The binder covers a mostly helical surface of its target, a type II toxin-antitoxin system RelE/ParE family toxin from Gammaproteobacteria. The surface mixes hydrophobic side chains with acidic and basic ones, and the binder is an antibody Fv.

Target sequence: MKPLAWRQAARRDVADAAVCYVDNADLRTGERFLDAVETALSYLGRHPAAGSPRYSVPLQIDGLRYWPLKGFPYLIFYVERDAHLDVWRVLHAQRDIPAWMG

Starting Fv: VH: QVQLVQSGAEVKKPGASVKVSCKASGYTSKVDIIHWVRQAPGQGLEWMGYILVSWGLEEYNQKFKDRVTMTRDTSTSTVYMELSSLRSEDTAVYYCARLGRGPLVKNYWGQGTLVTVSS VL: DVVMTQSPLSLPVTLGQPASISCRSSQSLLHSNGNTYLHWFQQRPGQSPRRLIYKASNRDSGVPDRFSGSGSGTDFTLKISRVEAEDVGVYYCSQQLTVPATFGGGTKVEIK

Co-folded model of the target and the binder:
């Protein structure tokens, strides 16, 4: 199981999303979002190839995969490295992904 | 009832560091975010940064670039703010606070910690 | 950084009379999610600050209904319909839309 390395943008994405749920829905929803992120990343640490490579070629980012977050409209973008998972972004699925990754 | 209890007042010389603690008691949440805000004598409030406690994710005011570090100890429900390379203008009361942006995160402030930097 | 400008800096008020505090931001505080991240804090003498109003116009629980917030975009107002002795203190507006969060310079309310 590979450890995680968080890019600063991914850290901000998670914090912003959690705060938005707490502000606009309820405290429980914010907690469930963080739990979902943890569960997804634990799974990806065991199964790094499970994510879709759909954006790798269009964005010209070798090894880029994404994983849909269960129960939330967010995608985890990551790259498998030799010693860790490199977590790039956690973006709302309806965003213009090329614009937000660049 | 949730309380934020801070460490006691400190007197420091210029160039030293200070580490202020903020202990949460009562109910806490996985989405708990603790902010640090300071207030120089007779002056207004200045935001220093926050830490998302459960994950240890922090973001700082760039004004304090490379001088501020926020950490946590989940076993004691305590967060810390360390400010290094102290100057006389760093003399202030330092507050930890929950500063949610909506109705669900009740706003609680610690009692404040006076840090005096004297030459 | 978003600059928050308050006026007046000092506001002496007669008990029972209204008070009004203005806050202007250097950029819109409207988020794409429709929320306006402008908050009002009260700091009584010798005490830690306390939030009164969140998202421009919403009173926090336990805040008396004589306090009201209004405004949008870049211009905001805190009103106290009838000032009471316990309302003495310094009032700050704050934005939490962008990092760093910033505060206005404060408005000192005192009884004349």
């Amino acid at each position: 199981m590979k450890p995680l390395a968080w890019r600063q943008a991914a850290r901000r994405d998670v914090a912003d999303a959690a705060v938005c749920y707490v502000d606009n829905a309820d405290l429980r929803t914010g907690e469930r979002f963080l739990d979902a992120v943890e569960t997804a990343l634990s799974y990806l640490g065991r199964h790094p190839a499970a994510g879709s490579p759909r954006y790798s070629v269009p964005l010209q980012i070798d090894g880029l995969r994404y994983w849909p977050l269960k129960g939330f409209p967010y995608l985890i973008f990551y790259v498998e490295r030799d010693a860790h998972l490199d977590v790039w972004r956690v973006l709302h699925a309806q965003r213009d992904i090329p614009a937000w990754m660049g | 009832q949730v309380q934020l209890v801070q460490s006691g007042a400190e007197v420091k010389k210029p160039g030293a560091s200070v580490k202020v603690s903020c202990k949460a008691s009562g109910y806490t949440s996985k989405v708990d975010i603790i902010h640090w805000v300071r207030q120089a004598p007779g002056q207004g409030l200045e935001w220093m940064g926050y830490i998302l406690v459960s994950w240890g994710l922090e973001e700082y005011n760039q004004k304090f670039k490379d001088r501020v570090t926020m950490t946590r100890d989940t076993s004691t429900s305590t967060v810390y703010m360390e400010l290094s390379s102290l100057r006389s203008e760093d003399t202030a009361v330092y507050y930890c606070a929950r500063l949610g942006r909506g109705p669900l995160v009740k706003n609680y402030w610690g009692q404040g910690t006076l840090v005096t930097v004297s030459s | 950084d978003v600059v928050m400008t308050q006026s007046p800096l000092s506001l002496p008020v007669t008990l029972g009379q209204p008070a009004s505090i203005s806050c202007r931001s250097s950029q819109s505080l409207l988020h794409s999610n429709g929320n306006t991240y402008l908050h009002w804090f009260q700091q009584r003498p010798g005490q830690s600050p306390r939030r009164l109003i969140y998202k421009a116009s919403n009173r926090d629980s336990g805040v008396p209904d004589r306090f009201s917030g209004s405004g949008s975009g870049t211009d905001f107002t805190l009103k106290i319909s009838r000032v009471e002795a316990e309302d003495v203190g310094v009032y700050y507006c704050s934005q939490q839309l962008t990092v760093p969060a910033t505060f206005g310079g404060g408005t000192k309310v005192e009884i004349k």

Residues are numbered sequentially along each chain, not by an antibody scheme. All structures and binding effects here are model predictions, and experiments might disagree. Each round mutates the baseline, the best design so far.

Round 1 makes heavy-chain L104V in CDR-H3, where leucine rests against target V22 and D26. The variant outperforms the starting design in silico and becomes the baseline. Valine keeps V22 and trades D26 for target L27, plausibly a better partner for a nonpolar side chain. Heavy-chain K30 and L52 also reach target L34, and heavy-chain Y50 reaches target A15.

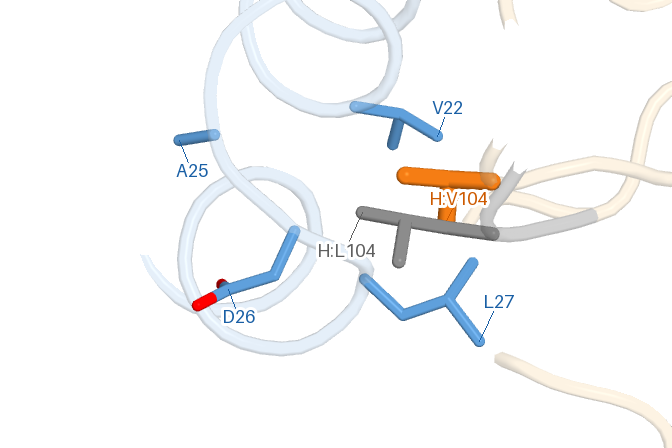
Heavy-chain L104V near target V22, D26 and L27, with the old side chain gray, the new one orange and target residues blue. Here and below, any dashes link polar atoms that lie close in one sampled model; the text follows the consensus of the predictions, so the two can differ.

Round 2 pairs heavy-chain G102K with light-chain K55N. The glycine backbone hydrogen-bonds to target D23, while K55 only grazes target D23 and N24. The pair ranks far worse. K102 reaches the backbone of D23, but N55 has no steady partner and heavy-chain R101 loses its salt bridge to D23. The added lysine may disturb that pairing, though either mutation could be responsible.

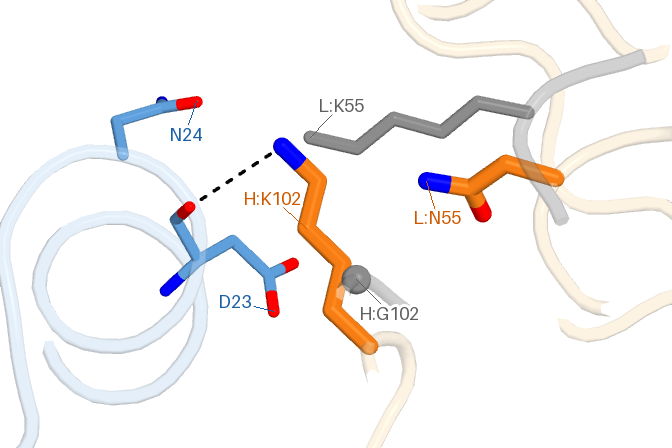
Heavy-chain G102K and light-chain K55N beside target D23 and N24.

Round 3 combines heavy-chain L57R and R101K. L57 lies against target R11, and R101 touches target V19 and holds D23 through a salt bridge and a backbone hydrogen bond. The calculation strongly disfavors the variant and cannot place it reliably, so its contacts are unknown. Arginine may be repelled by R11, and lysine may be a poor substitute for the broad guanidinium group of R101.

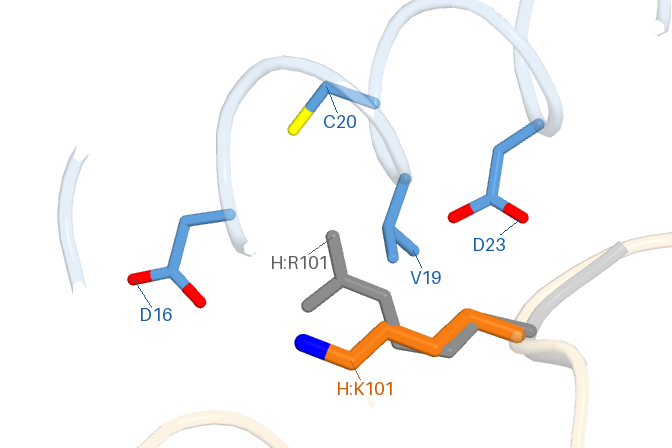
Heavy-chain R101K near target D16, V19 and D23, with the variant laid onto the earlier design's pose.

In round 4, heavy-chain S29G accompanies L52V. S29 brushes target L27 and E31, and L52 contacts target L34. Together the mutations are expected to reduce affinity sharply. G29 stays marginally near E31, while V52 loses steady contact, perhaps because it is too short. Heavy-chain K30, V31 and Y50 each lose an interaction as well.

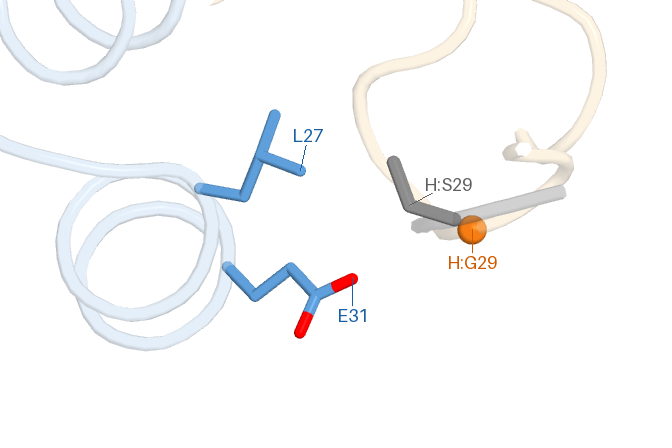
Heavy-chain S29G beside target L27 and E31.

Round 5 tests heavy-chain L57I, at the CDR-H2 position that leans on target R11. The ranking is essentially unchanged, and the baseline stands. Isoleucine makes the same contact, suggesting that either isomer can lie along the arginine's hydrocarbon stem.

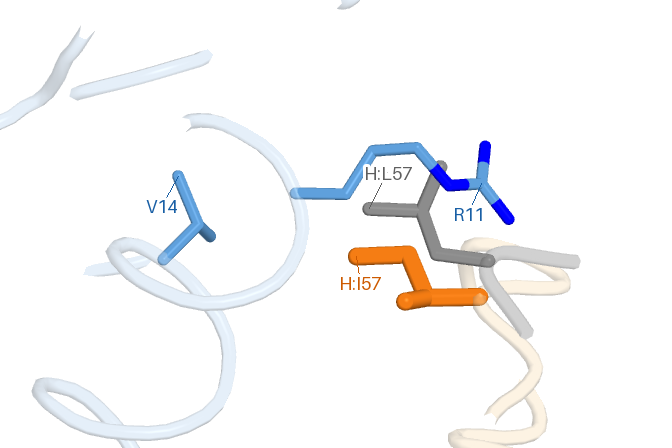
Heavy-chain L57I near target R11 and V14.

Round 6 introduces heavy-chain L52Y, replacing a leucine that meets target L34. This variant underperforms in silico. Tyrosine instead contacts target A15 and hydrogen-bonds to its backbone. Heavy-chain Y50 loses A15, and heavy-chain W55 no longer lies against target V37 and E38, so the larger ring probably crowds its neighbors.

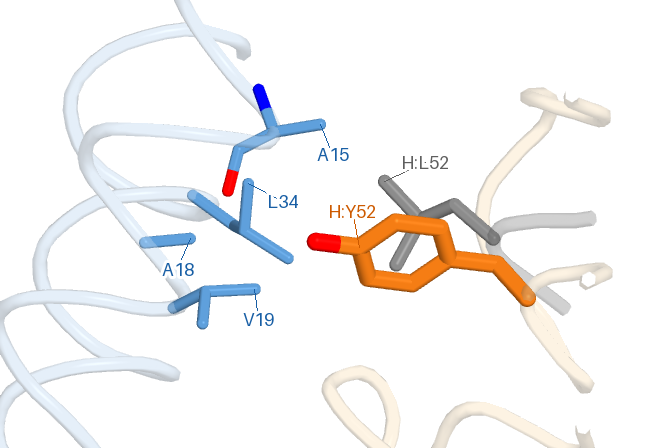
Heavy-chain L52Y among target A15, A18, V19 and L34.

Round 7 makes heavy-chain E58T and E59D. E58 forms a salt bridge with target R11 and a backbone hydrogen bond with target Q8, while E59 pairs with target R12. The calculation favors the double mutant, which becomes the baseline. T58 only skims Q8 and R11, but D59 retains the R12 salt bridge and adds a hydrogen bond to Q8. The shorter acid may fit better, although the two mutations are not tested separately.

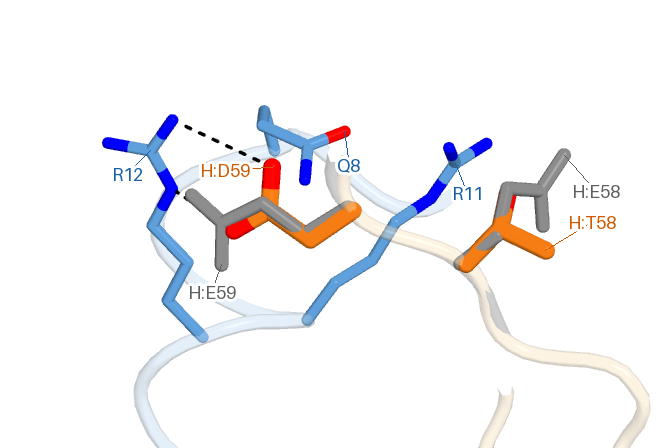
Heavy-chain E58T and E59D facing target Q8, R11 and R12.

Round 8 brings heavy-chain S29D and K30E into CDR-H1. S29 sits at the edge of target L27 and E31. K30 contacts target E31 and L34 and forms salt bridges with D35 and E38. A large drop in affinity is predicted. D29 lies close to the like charge of E31, and E30 forms neither salt bridge. Repulsion from this acidic patch is the likely cause.

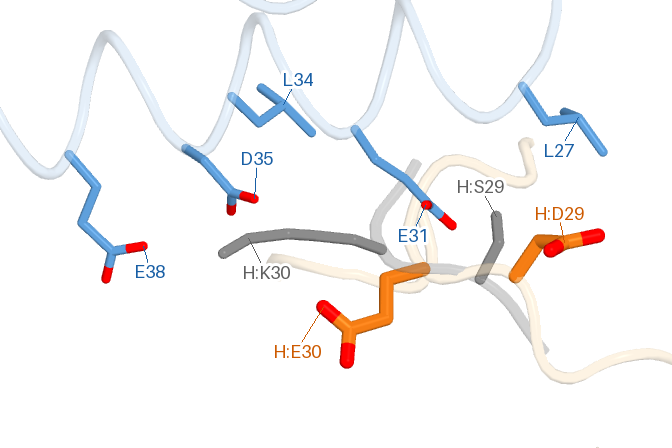
Heavy-chain S29D and K30E opposite target L27, E31, D35 and E38.

Round 9 tries heavy-chain L52Y on the updated baseline, where leucine still contacts target L34. Here it ranks far worse. Tyrosine again takes A15 from heavy-chain Y50, while heavy-chain K30 loses L34 and heavy-chain W55 loses its hydrogen bond to target E38. In both backgrounds, a new hydrogen bond seems not to repay the disturbed packing.

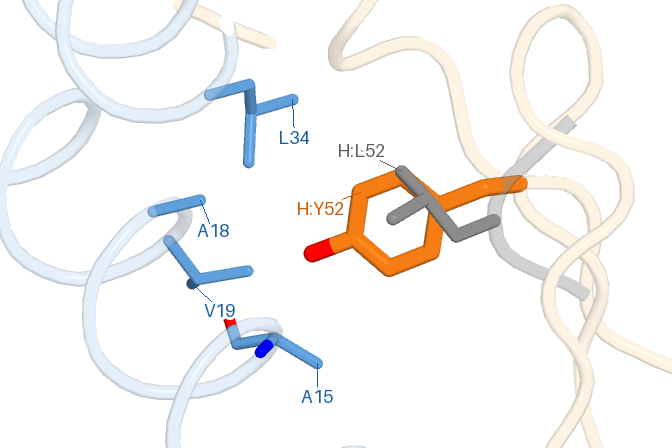
Heavy-chain L52Y near target A15, V19 and L34.

Round 10 joins heavy-chain V105T to light-chain N33I. V105 is in slight contact with target V22 and L27, as is N33 with target C20 and N24. The calculation disfavors the combination. T105 remains peripheral and I33 settles against C20, but light-chain N35 loses its hydrogen bond to N24. That loss may matter, as may the new hydroxyl beside hydrophobic residues.

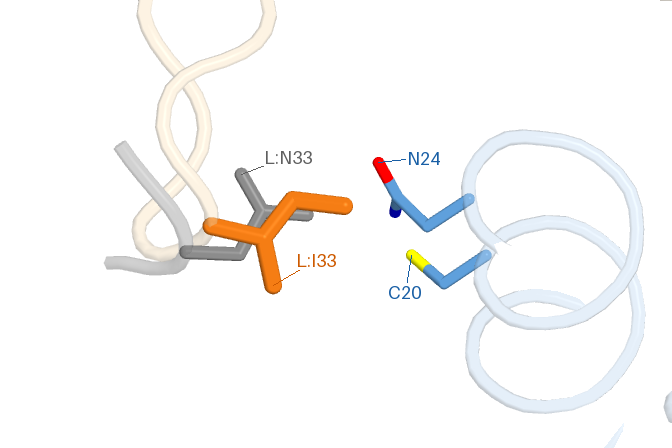
Light-chain N33I beside target C20 and N24.

Round 11 alters two aromatics through heavy-chain Y27H and Y50F. Y27 grazes target L27, and Y50 rests on target A15. The variant ranks level with the baseline, which is retained. H27 has no steady contact, while F50 preserves the one with A15, suggesting that the hydroxyl at position 50 contributes little.

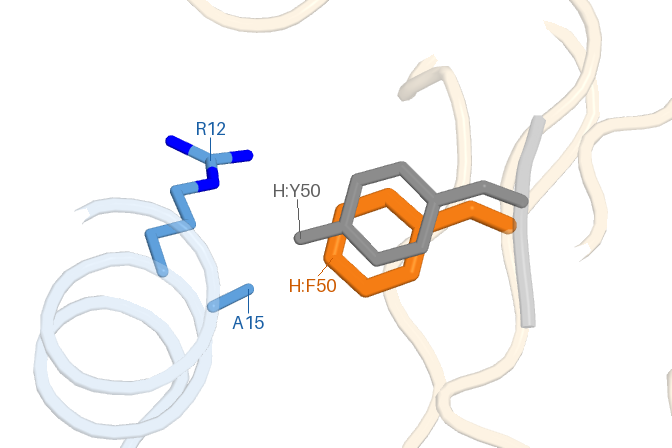
Heavy-chain Y50F near target R12 and A15.

Round 12 makes heavy-chain V31G, at a valine nestled among target V22, G30, E31 and L34. The variant underperforms by a wide margin in silico. Glycine keeps only faint contact with E31 and L34, and heavy-chain K30 also loses L34. Removing the side chain probably leaves a cavity and may loosen the loop.

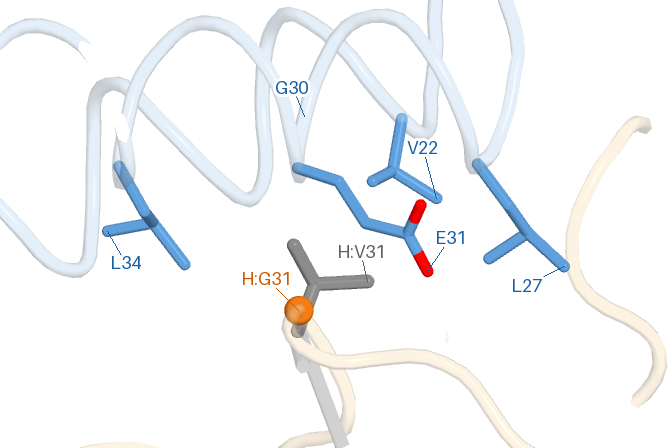
Heavy-chain V31G amid target V22, G30, E31 and L34.

Round 13 combines heavy-chain L57F and V105L. L57 still leans on target R11, and V105 hardly reaches target V22 and L27. The pair is expected to enhance affinity and becomes the baseline. F57 spans target W6 and R11, and L105 sits firmly against V22. Heavy-chain S29 and I33 and light-chain K55 gain contacts, while heavy-chain K30 and V31 give up some, including the K30 salt bridge to target E38. Broader nonpolar coverage plausibly outweighs these losses, but neither mutation can be credited alone.

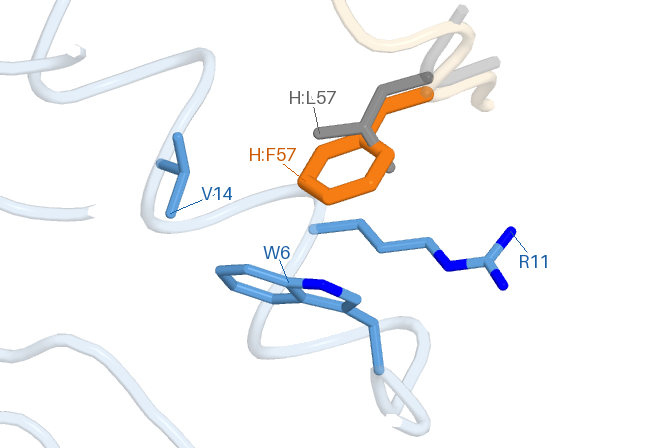
Heavy-chain L57F beside target W6, R11 and V14.

Round 14 couples heavy-chain S29G with light-chain Y37F. S29 now touches target L27 and hydrogen-bonds to E31, while Y37 lies at the fringe of target C20 and D23. The calculation shows no clear preference, so the baseline stays. G29 and F37 make only marginal contacts, and several interactions elsewhere lapse, but heavy-chain Y27 gains a hydrogen bond to E31 that may compensate. Tolerance of S29G here hints that L52V drives the loss in round 4, although the backgrounds differ.

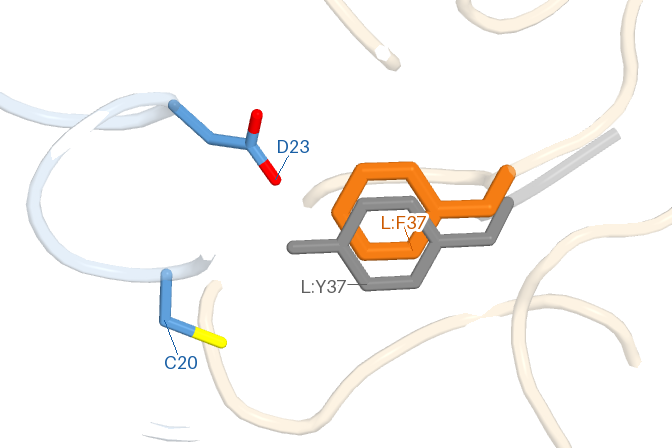
Light-chain Y37F near target C20 and D23.

Round 15 makes heavy-chain F57M and V104L. F57 contacts target W6 and R11, and V104 contacts target V22 and L27. The result ranks worse than the baseline. M57 exchanges W6 for V14, L104 returns from L27 to D26, and heavy-chain I33 loses target V19. Heavy-chain K30 and W55 regain polar contacts, apparently too little to offset the altered packing.

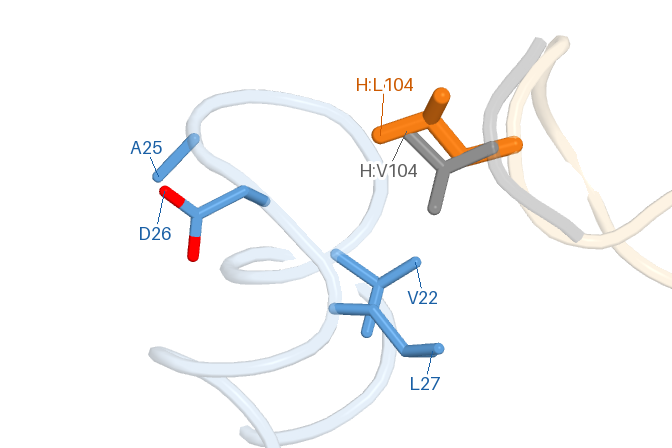
Heavy-chain V104L near target V22, D26 and L27.

The best design overall is that of round 13, which carries heavy-chain L57F, E58T, E59D, L104V and V105L. It ranks far better than the start, and its interface is predicted with confidence.

Final Fv: VH: QVQLVQSGAEVKKPGASVKVSCKASGYTSKVDIIHWVRQAPGQGLEWMGYILVSWGFTDYNQKFKDRVTMTRDTSTSTVYMELSSLRSEDTAVYYCARLGRGPVLKNYWGQGTLVTVSS VL: DVVMTQSPLSLPVTLGQPASISCRSSQSLLHSNGNTYLHWFQQRPGQSPRRLIYKASNRDSGVPDRFSGSGSGTDFTLKISRVEAEDVGVYYCSQQLTVPATFGGGTKVEIK

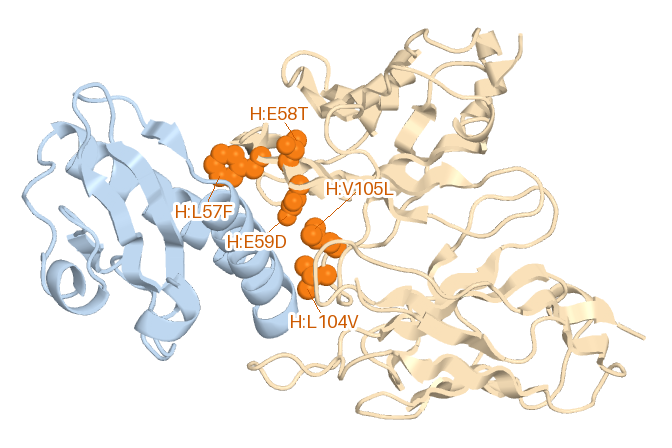
The final complex, with the target pale blue, the binder pale orange and side chains that differ from the start as orange spheres.

For this target, the predictions favor well-fitted nonpolar side chains bordered by complementary charges. Target V22 and L27 are served by heavy-chain V104, with heavy-chain V31 and L105 also covering V22. Heavy-chain W55 lies across target W6, V14, L34 and V37, and the best design adds an aromatic at heavy-chain 57 against W6 and R11. Among the charges, heavy-chain K30 pairs with target D35, heavy-chain R101 with target D16 and D23, and heavy-chain D59 with target R12. The heavy-chain G102 backbone and light-chain N35 supply hydrogen bonds to target D23 and N24, respectively.

The clearest computed warnings are against removing the heavy-chain V31 side chain or replacing heavy-chain L52 with tyrosine. Paired mutations also argue, less directly, against shortening that leucine, placing acids opposite target E31, D35 and E38, putting a positive charge beside target R11, or disturbing heavy-chain R101 and G102.